# Designing a nanobody against CbiX

A glutamate on a helix of the cobalamin biosynthesis protein CbiX, from Ramlibacter, is the most distinctive residue of this site: in the starting design, tyrosines from the binder reach its acidic side chain from different loops. The binder is a nanobody (VHH) of 121 residues. The structures and outcomes described here are all computed, and nothing has been measured experimentally.

The target sequence, which may be one domain of the protein: MTRPAVILFGHGSRDPAWREPMDALALRISELSPDTAVICAFLELQAPDFAAAMTELARGGADRVTVLPMFLGVGKHARKDLPRLVEAARVAHPGVSVHLLPSVGERADVLDLLANAVLQADP

The starting nanobody: QVQLVESGGGSVQAGGSLRLSCAASGVTDGILYMGWFRQAPGKQREFVAAIYVPGGTTYYADSVKGRFTITRDNAKNTMYLQMDSLKPEDTAVYYCNAFATLPSGRLKNYWGQGTQVTVSS

Predicted starting complex, target first:
């Protein structure tokens, strides 16, 4: 029996409004799947960080965690730091399967949606 | 935990106004969205209006744009829905909603008990 959870992972910002796109996505996931736990986690500047989010989800009984990096562009620290954090979480929580998805900016389906939105925009 | 208490519902003639209030209490510093949904008999609950609390951005369903105004008093953790130019179609139970992050990081929806709004022709 699977107990799924999601981490939406972003860079973080000192601007409290910066995270709204992540919160909006979390809300939509919660509506589509009320039994799926969702945490927004941040690389820096905001809590929780990735390790804290993984600890909370494991404590709550999640056995599968899907991680979606919320990046359009990917800097060196994000490219190196997130895979390192995921591997550390796998070691710390061996009963939890952690699946790291491509970031939003790398997904062909997202790029197709954005391209169509721009080309079909109606004022 | 977040508790939501609505007030301000009632009966009014078409063209009139009402103001709904929603007071939030408990662990409120994690609230991300506050808003209003409504449900008429035999219909699905529908979105009315919301505020994204950290940024202050407001959102409205097309059916209420220009007639309803959502505001929030940050000091009191109270949200208001000013409903002007009311129509019989606005008759429904109105529910306050909050989407919040718990101290643990988990995200949760909270709902009030609802307040009846009745608009007669």
């Amino acid at each position: 029996m699977t107990r799924p959870a999601v981490i939406l992972f972003g860079h973080g910002s000192r601007d409290p409004a910066w995270r709204e796109p992540m919160d909006a996505l979390a809300l939509r996931i919660s509506e589509l799947s009320p039994d799926t736990a969702v945490i927004c986690a941040f690389l820096e500047l905001q809590a929780p960080d990735f390790a804290a989010a993984m600890t909370e989800l494991a404590r709550g009984g999640a056995d599968r965690v899907t991680v979606l990096p919320m990046f359009l562009g990917v800097g060196k620290h994000a490219r190196k730091d997130l895979p390192r954090l995921v591997e550390a979480a796998r070691v710390a929580h061996p009963g939890v399967s952690v699946h790291l998805l491509p970031s939003v900016g790398e997904r062909a389906d997202v790029l197709d949606l954005l391209a169509n939105a721009v080309l079909q925009a109606d004022p | 935990q977040v508790q939501l208490v609505e007030s301000g519902g009632g009966s009014v003639q078409a063209g009139g106004s009402l103001r709904l209030s929603c007071a939030a209490s408990g662990v409120t510093d994690g609230i991300l969205y506050m808003g209003w949904f409504r449900q008429a008999p035999g219909k699905q609950r529908e979105f009315v209006a919301a505020i994204y609390v950290p940024g202050g951005t407001t959102y409205y369903a097309d059916s209420v744009k220009g007639r309803f105004t959502i505001t929030r008093d940050n000091a009191k953790n109270t949200m208001y829905l000013q409903m002007d130019s009311l129509k019989p179609e606005d008759t429904a139970v109105y529910y306050c909603n909050a989407f919040a992050t718990l101290p643990s990081g988990r995200l949760k929806n909270y709902w009030g008990q609802g307040t009846q709004v009745t608009v007669s022709s």

Residues are numbered sequentially along each chain, without an antibody numbering scheme. The glutamate is the target's Glu20, and it is hydrogen bonded to the binder's Tyr33 in CDR1 and Tyr59 in CDR2. Nearby, the binder's Tyr52 bonds to the target's Asp23, while CDR3 extends from the target's Ala26 and Leu27 across a strand containing Val38 and Ile39 to the helical Glu56. Every substitution is in the binder, and each mutant is made from the best design so far and compared with it.

1. What does Tyr52Asn do in CDR2? Predicted affinity decreases sharply. The tyrosine lies along the target's helix against Ala17, Glu20 and Asp23, and forms a hydrogen bond with Asp23. With asparagine, the nanobody cannot be placed reliably on the target, so there are no new contacts to describe. Asparagine can also form hydrogen bonds, but it probably lacks the reach and broad face of the ring. The starting design stays.

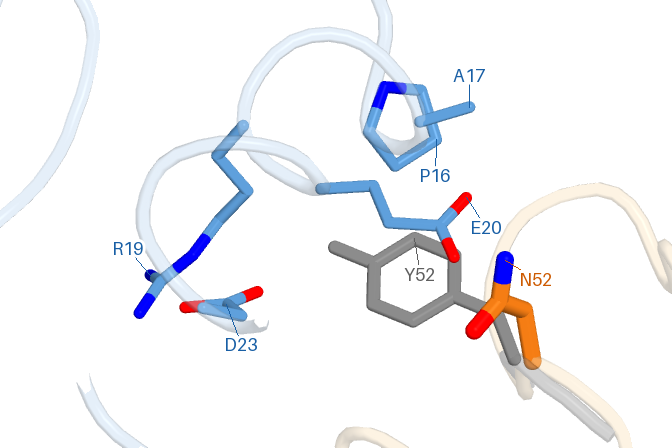
Tyr52Asn, with the mutant laid onto the earlier design's pose, shows the old side chain in gray, the new one in orange, and target residues including Ala17, Glu20 and Asp23 in blue. In every panel, a dashed line is a polar contact in that particular model; a bond that most other predictions lack is treated as absent in the text.

2. How does Gly55Ser, further along CDR2, fare? The modelled interaction gets stronger. Glycine only grazes the target's Ala17, and serine brushes both Ala17 and Glu20. A small polar side chain is reasonable beside an acidic residue, and serine may also make the loop less flexible, but such light contacts do not really explain the gain. Ser55 is carried forward.

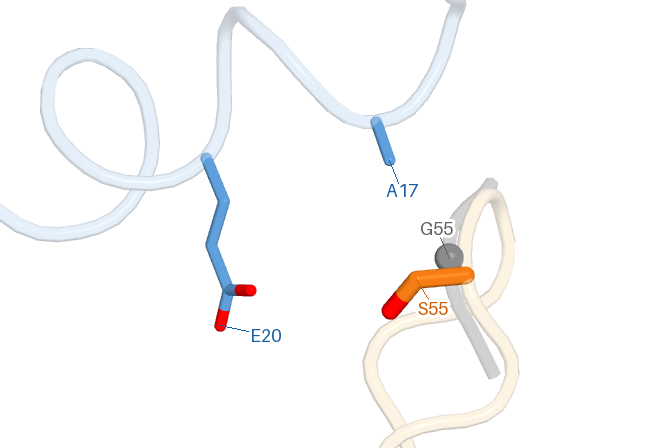
Gly55Ser is shown with the target's Ala17 and Glu20.

3. What follows from Ser104Lys in CDR3? Predicted affinity is about the same. Serine rests against the target's Glu56, and so does lysine. Although lysine and glutamate carry opposite charges, no salt bridge appears, so the longer side chain seems to add little. Ser104 stays.

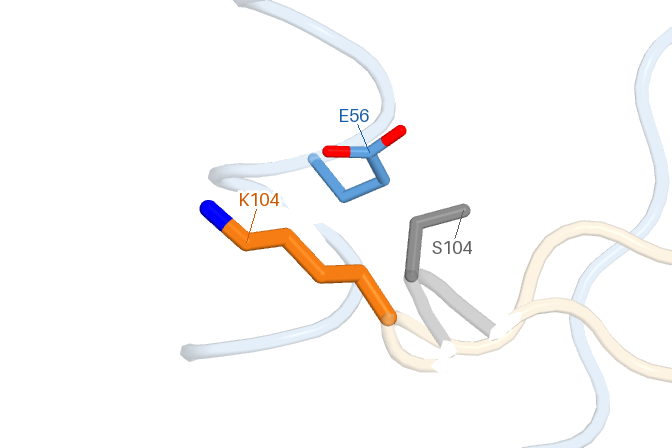
Ser104Lys is shown with the target's Glu56.

4. What happens with Gly105Met, at the next CDR3 position? The substitution is predicted to be tolerated, with no clear gain. Glycine makes only faint contact with the target's strand at Val38, Ile39 and Cys40. Methionine reaches further and settles against the target's Ile39, Pro48, Ala52 and Glu56, while the binder's Tyr52 loses touch with the target's Ala17. There is evidently room for a large side chain, but added contact does not guarantee an advantage. The mutant is not kept.

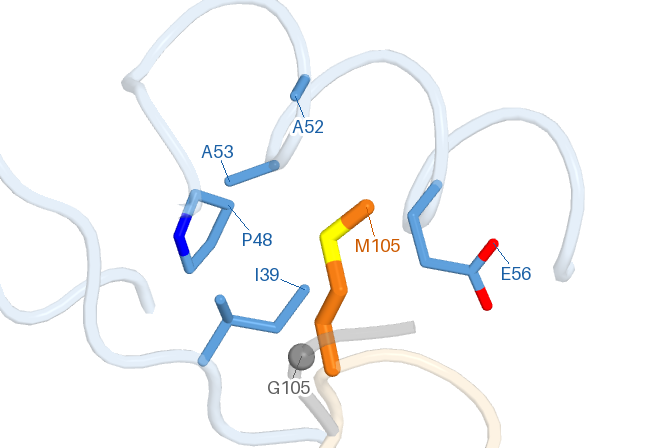
Gly105Met is shown with the target's Ile39, Pro48, Ala52, Ala53 and Glu56.

5. And what of Gly105Phe at the same position? Predicted affinity increases. Where glycine skims the strand, phenylalanine lies against the target's Ile39, Glu56 and the loop residues Ala47 and Pro48, although the binder's Ser104 slips away from Glu56. Aromatic rings often sit well against proline and aliphatic side chains. Since methionine covers similar ground without a gain, the flat, rigid shape probably matters as well as the nonpolar character. This mutant becomes the best design so far.

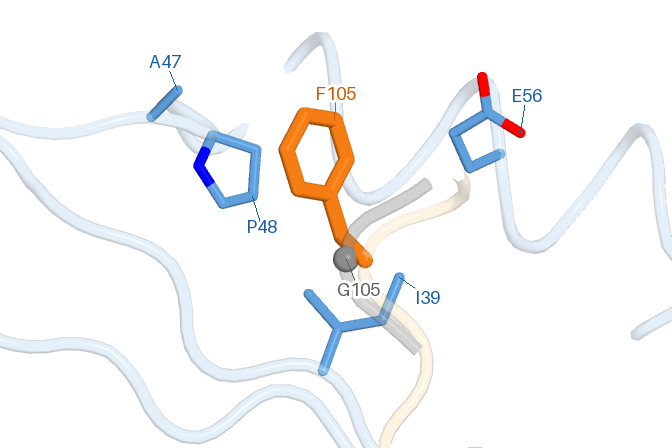
Gly105Phe is shown with the target's Ile39, Ala47, Pro48 and Glu56.

6. How do Tyr52Ser in CDR2 and Ser104Ala in CDR3 behave together? The pair is predicted to be severely damaging. By this stage, Tyr52 has a hydrogen bond to the backbone of the target's Glu20 as well as the one to Asp23, whereas Ser104 is only loosely in touch with the target's Ile39 and Glu56. The mutant has no dependable modelled position on the target. Losing the tyrosine is the likelier cause, given the asparagine result, but the effects cannot be separated. Neither substitution is kept.

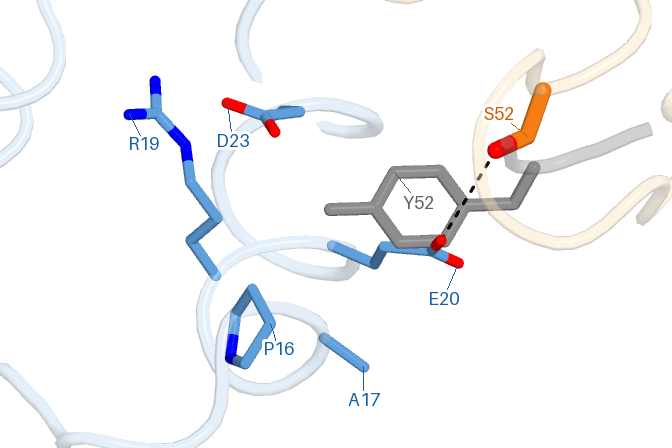
Tyr52Ser is shown with the target's Pro16, Ala17, Arg19, Glu20 and Asp23.

7. What comes of combining Thr101Glu and Arg106Ile in CDR3? Predicted affinity is higher. Threonine has no consistent contact with the target, but glutamate forms a salt bridge with the target's Arg19. At position 106, arginine lies against the target's Ala37 and Ile39, and isoleucine sits against Ile39 and Leu57, a nonpolar surface that plausibly suits it. The binder's Leu107 meanwhile loses its close fit against the target's Val38. The new charge pair, the hydrophobic contact or both could account for the gain, and both substitutions are carried forward.

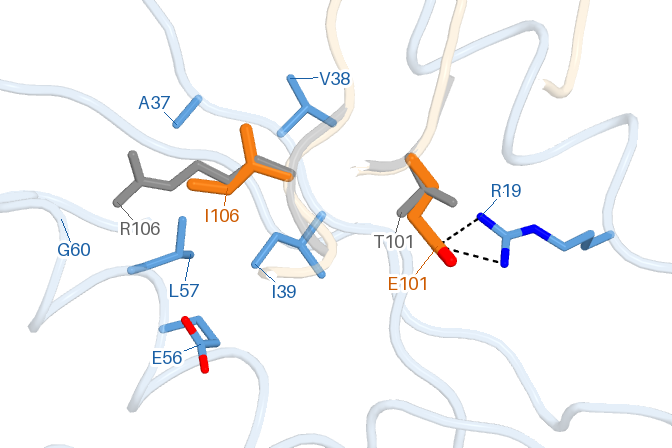
Thr101Glu and Arg106Ile are shown with target residues including Arg19, Ala37, Ile39 and Leu57.

8. What is the effect of Tyr52Gln in CDR2? The modelled interaction gets much weaker. Glutamine still touches the target's Glu20, but loses the tyrosine's hydrogen bonds and its contacts with Ala17 and Asp23. The disturbance spreads, as the binder's Tyr33 and Tyr59 both lose their bonds to Glu20. New hydrogen bonds from the binder's Ser55 to that glutamate do not make up the difference. This suggests that Tyr52 helps hold its neighbours in position against the helix, and it stays.

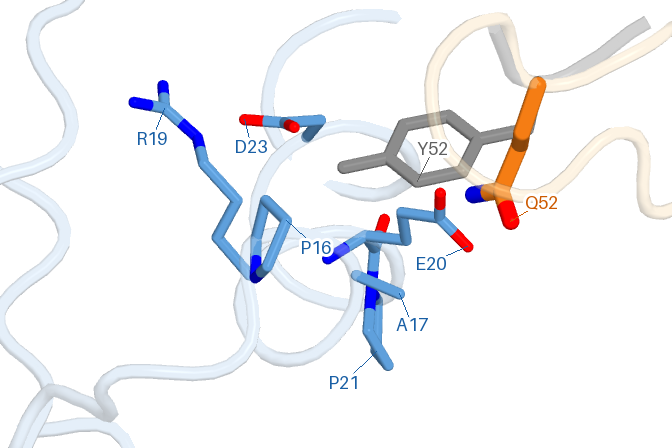
Tyr52Gln is shown with target residues including Ala17, Glu20 and Asp23.

9. Where does Leu107Val in CDR3 lead? Predicted affinity is essentially unchanged. The leucine's backbone is hydrogen bonded to the backbone of the target's Val38. Valine preserves this bond and also nestles against Val38, while the binder's Ile106 picks up contact with the target's Ala37. A bond between main chains need not depend on the side chain, which may explain the indifference. Leu107 remains.

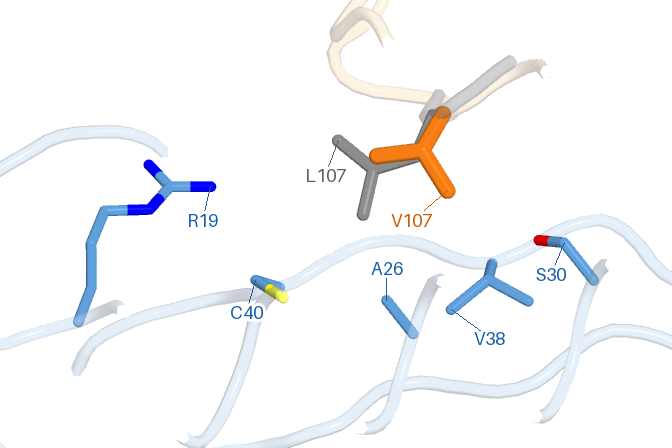
Leu107Val is shown with target residues including Ala26, Val38 and Cys40.

10. How does Leu107Gln compare with the best design so far? It is predicted to be tolerated, without improving on leucine. The backbone bond to the target's Val38 survives, and the glutamine side chain adds a hydrogen bond to the target's Asp23. Elsewhere, the binder's Ile106 gains contact with Ala37 and its Tyr52 loses contact with Ala17. The new bond may do little more than replace bonds to water. Leucine is again retained.

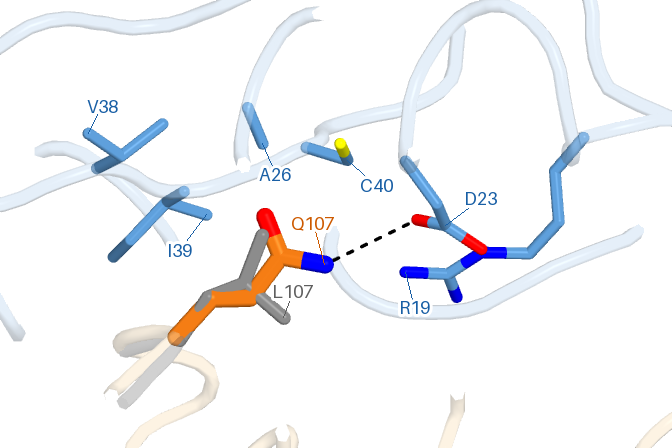
Leu107Gln is shown with target residues including Asp23 and Val38.

11. What do Tyr52His and Ser55Arg do together in CDR2? Predicted affinity is lower. Histidine keeps contact with the target's Glu20 but gives up the tyrosine's hydrogen bonds and its contacts with Ala17 and Asp23. Arginine, replacing a serine that hardly meets the target, forms a salt bridge with Glu20, yet the binder's Tyr33 and Tyr59 lose their bonds to it. The predicted loss is milder than with the other replacements of Tyr52 up to this point, which could reflect the histidine ring, the salt bridge or both. The pair is dropped.

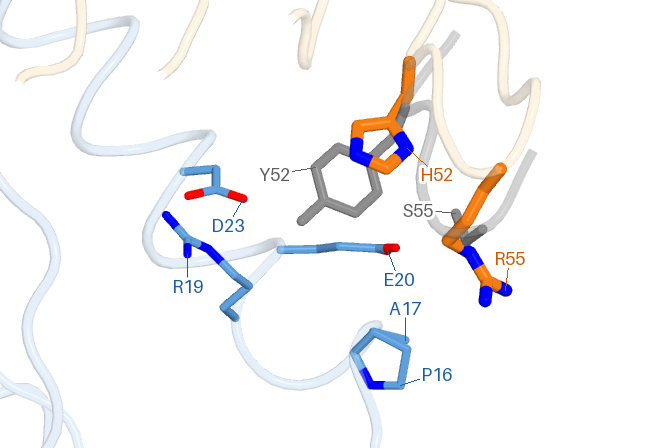
Tyr52His and Ser55Arg are shown with target residues including Ala17, Glu20 and Asp23.

12. What results from Phe99Asp in CDR3? Predicted affinity decreases greatly. Phenylalanine covers Ala26 and Leu27 on the target's helix, while aspartate touches only Leu27. The binder's Tyr52 also loses its contact with Ala17 and its bond to the Glu20 backbone, and small gains by Ser55 and Ile106 do not compensate. A charged group is probably costly against this nonpolar patch, especially on an already acidic helix. Phe99 stays.

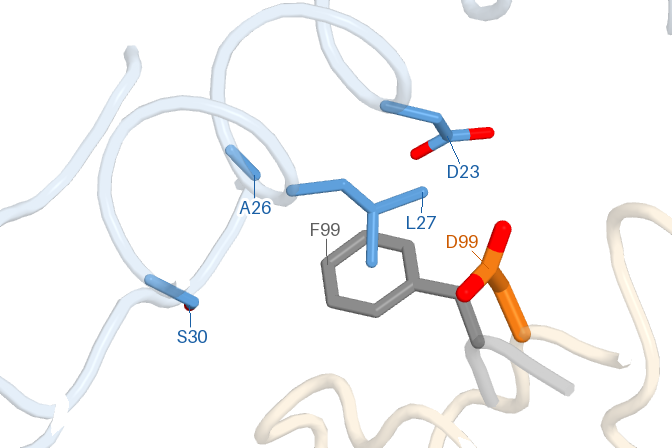
Phe99Asp is shown with the target's Asp23, Ala26, Leu27 and Ser30.

13. How does Tyr52Ala in CDR2 turn out? Predicted affinity is far lower. Of the tyrosine's contacts, alanine retains only a touch on the target's Glu20. The binder's Tyr33 and Tyr59 lose their original bonds to that residue, and Tyr33 bonds to its backbone instead. The binder's Ser55 gains a backbone hydrogen bond with Glu20, and its framework residue Phe37 meets the target's Glu31. These changes suggest that the nanobody shifts when the ring is missing. The mutant is set aside.

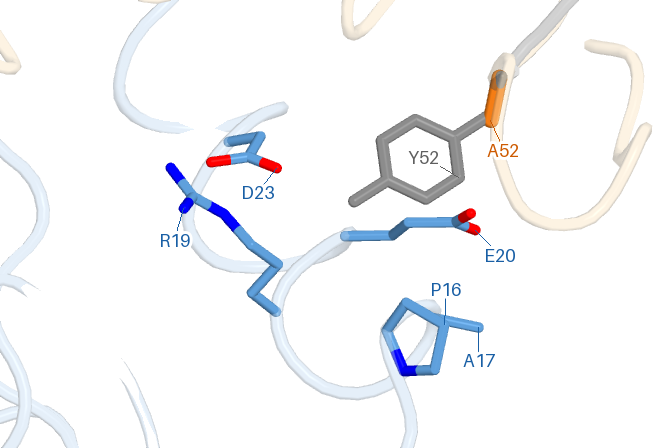
Tyr52Ala is shown with target residues including Ala17, Glu20 and Asp23.

14. What difference does Tyr33His make in CDR1? The modelled interaction gets weaker. Tyrosine spans the target's Glu20, Asp23, Ala24 and Leu27, with a hydrogen bond to Glu20. Histidine keeps Asp23 and Leu27 but lets go of Glu20 and Ala24, probably because it is too short. The binder's Ser55 gains a bond to Glu20, and its Phe99 and Leu107 gain contact with the target's Ser30 and Val38 respectively, without offsetting the loss. Tyr33 is retained.

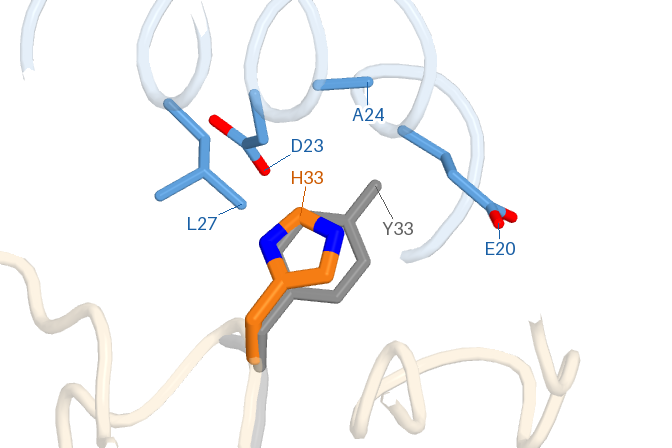
Tyr33His is shown with the target's Glu20, Asp23, Ala24 and Leu27.

15. What happens with Tyr33Pro at that position? It is predicted to be highly damaging. Without the tyrosine that runs along the target's helix from Glu20 to Leu27, no trustworthy arrangement of the complex emerges. Proline offers neither an aromatic face nor a hydroxyl, and it may distort the CDR1 backbone, which could explain why it fares worse than histidine. The substitution is not kept.

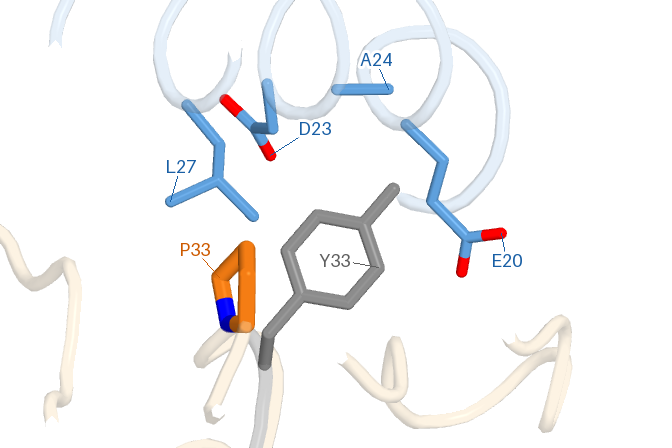
Tyr33Pro is shown with the target's Glu20, Asp23, Ala24 and Leu27.

The best design overall is mutant 7, which carries Gly55Ser, Thr101Glu, Gly105Phe and Arg106Ile. Its predicted affinity is much higher than that of the starting nanobody, and its interface is modelled with confidence.

The final nanobody: QVQLVESGGGSVQAGGSLRLSCAASGVTDGILYMGWFRQAPGKQREFVAAIYVPSGTTYYADSVKGRFTITRDNAKNTMYLQMDSLKPEDTAVYYCNAFAELPSFILKNYWGQGTQVTVSS

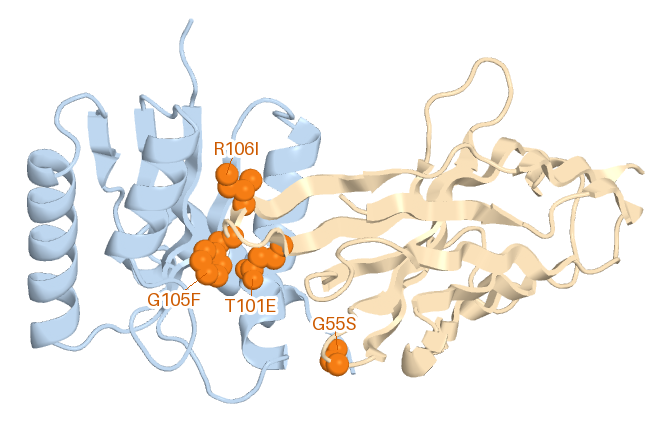
The whole final complex is shown with the target in pale blue, the binder in pale orange, and the side chains that differ from the start as orange spheres.

Against this target, the predictions favor tyrosines at binder positions 33 and 52, where a ring can lie along the helix and still form hydrogen bonds around Glu20 and Asp23. Tyr59 joins them at Glu20, though it is never varied. Phenylalanine suits position 99, over the target's Ala26 and Leu27, and position 105, against its Ile39, Ala47 and Pro48. Serine is preferred to glycine at 55. Glutamate at 101, facing the target's Arg19, and isoleucine at 106, against its Ile39 and Leu57, are favored as a pair. Position 107 appears to contribute mainly its backbone bond to the target's Val38 and accepts leucine, valine or glutamine, while lysine at 104 offers nothing over serine.

The predictions argue against smaller side chains at 33 and 52, proline at 33 in particular, and an acidic residue at 99. They also discourage trading the tyrosine network at Glu20 for new polar contacts with that glutamate, since every mutant that does so has lower predicted affinity.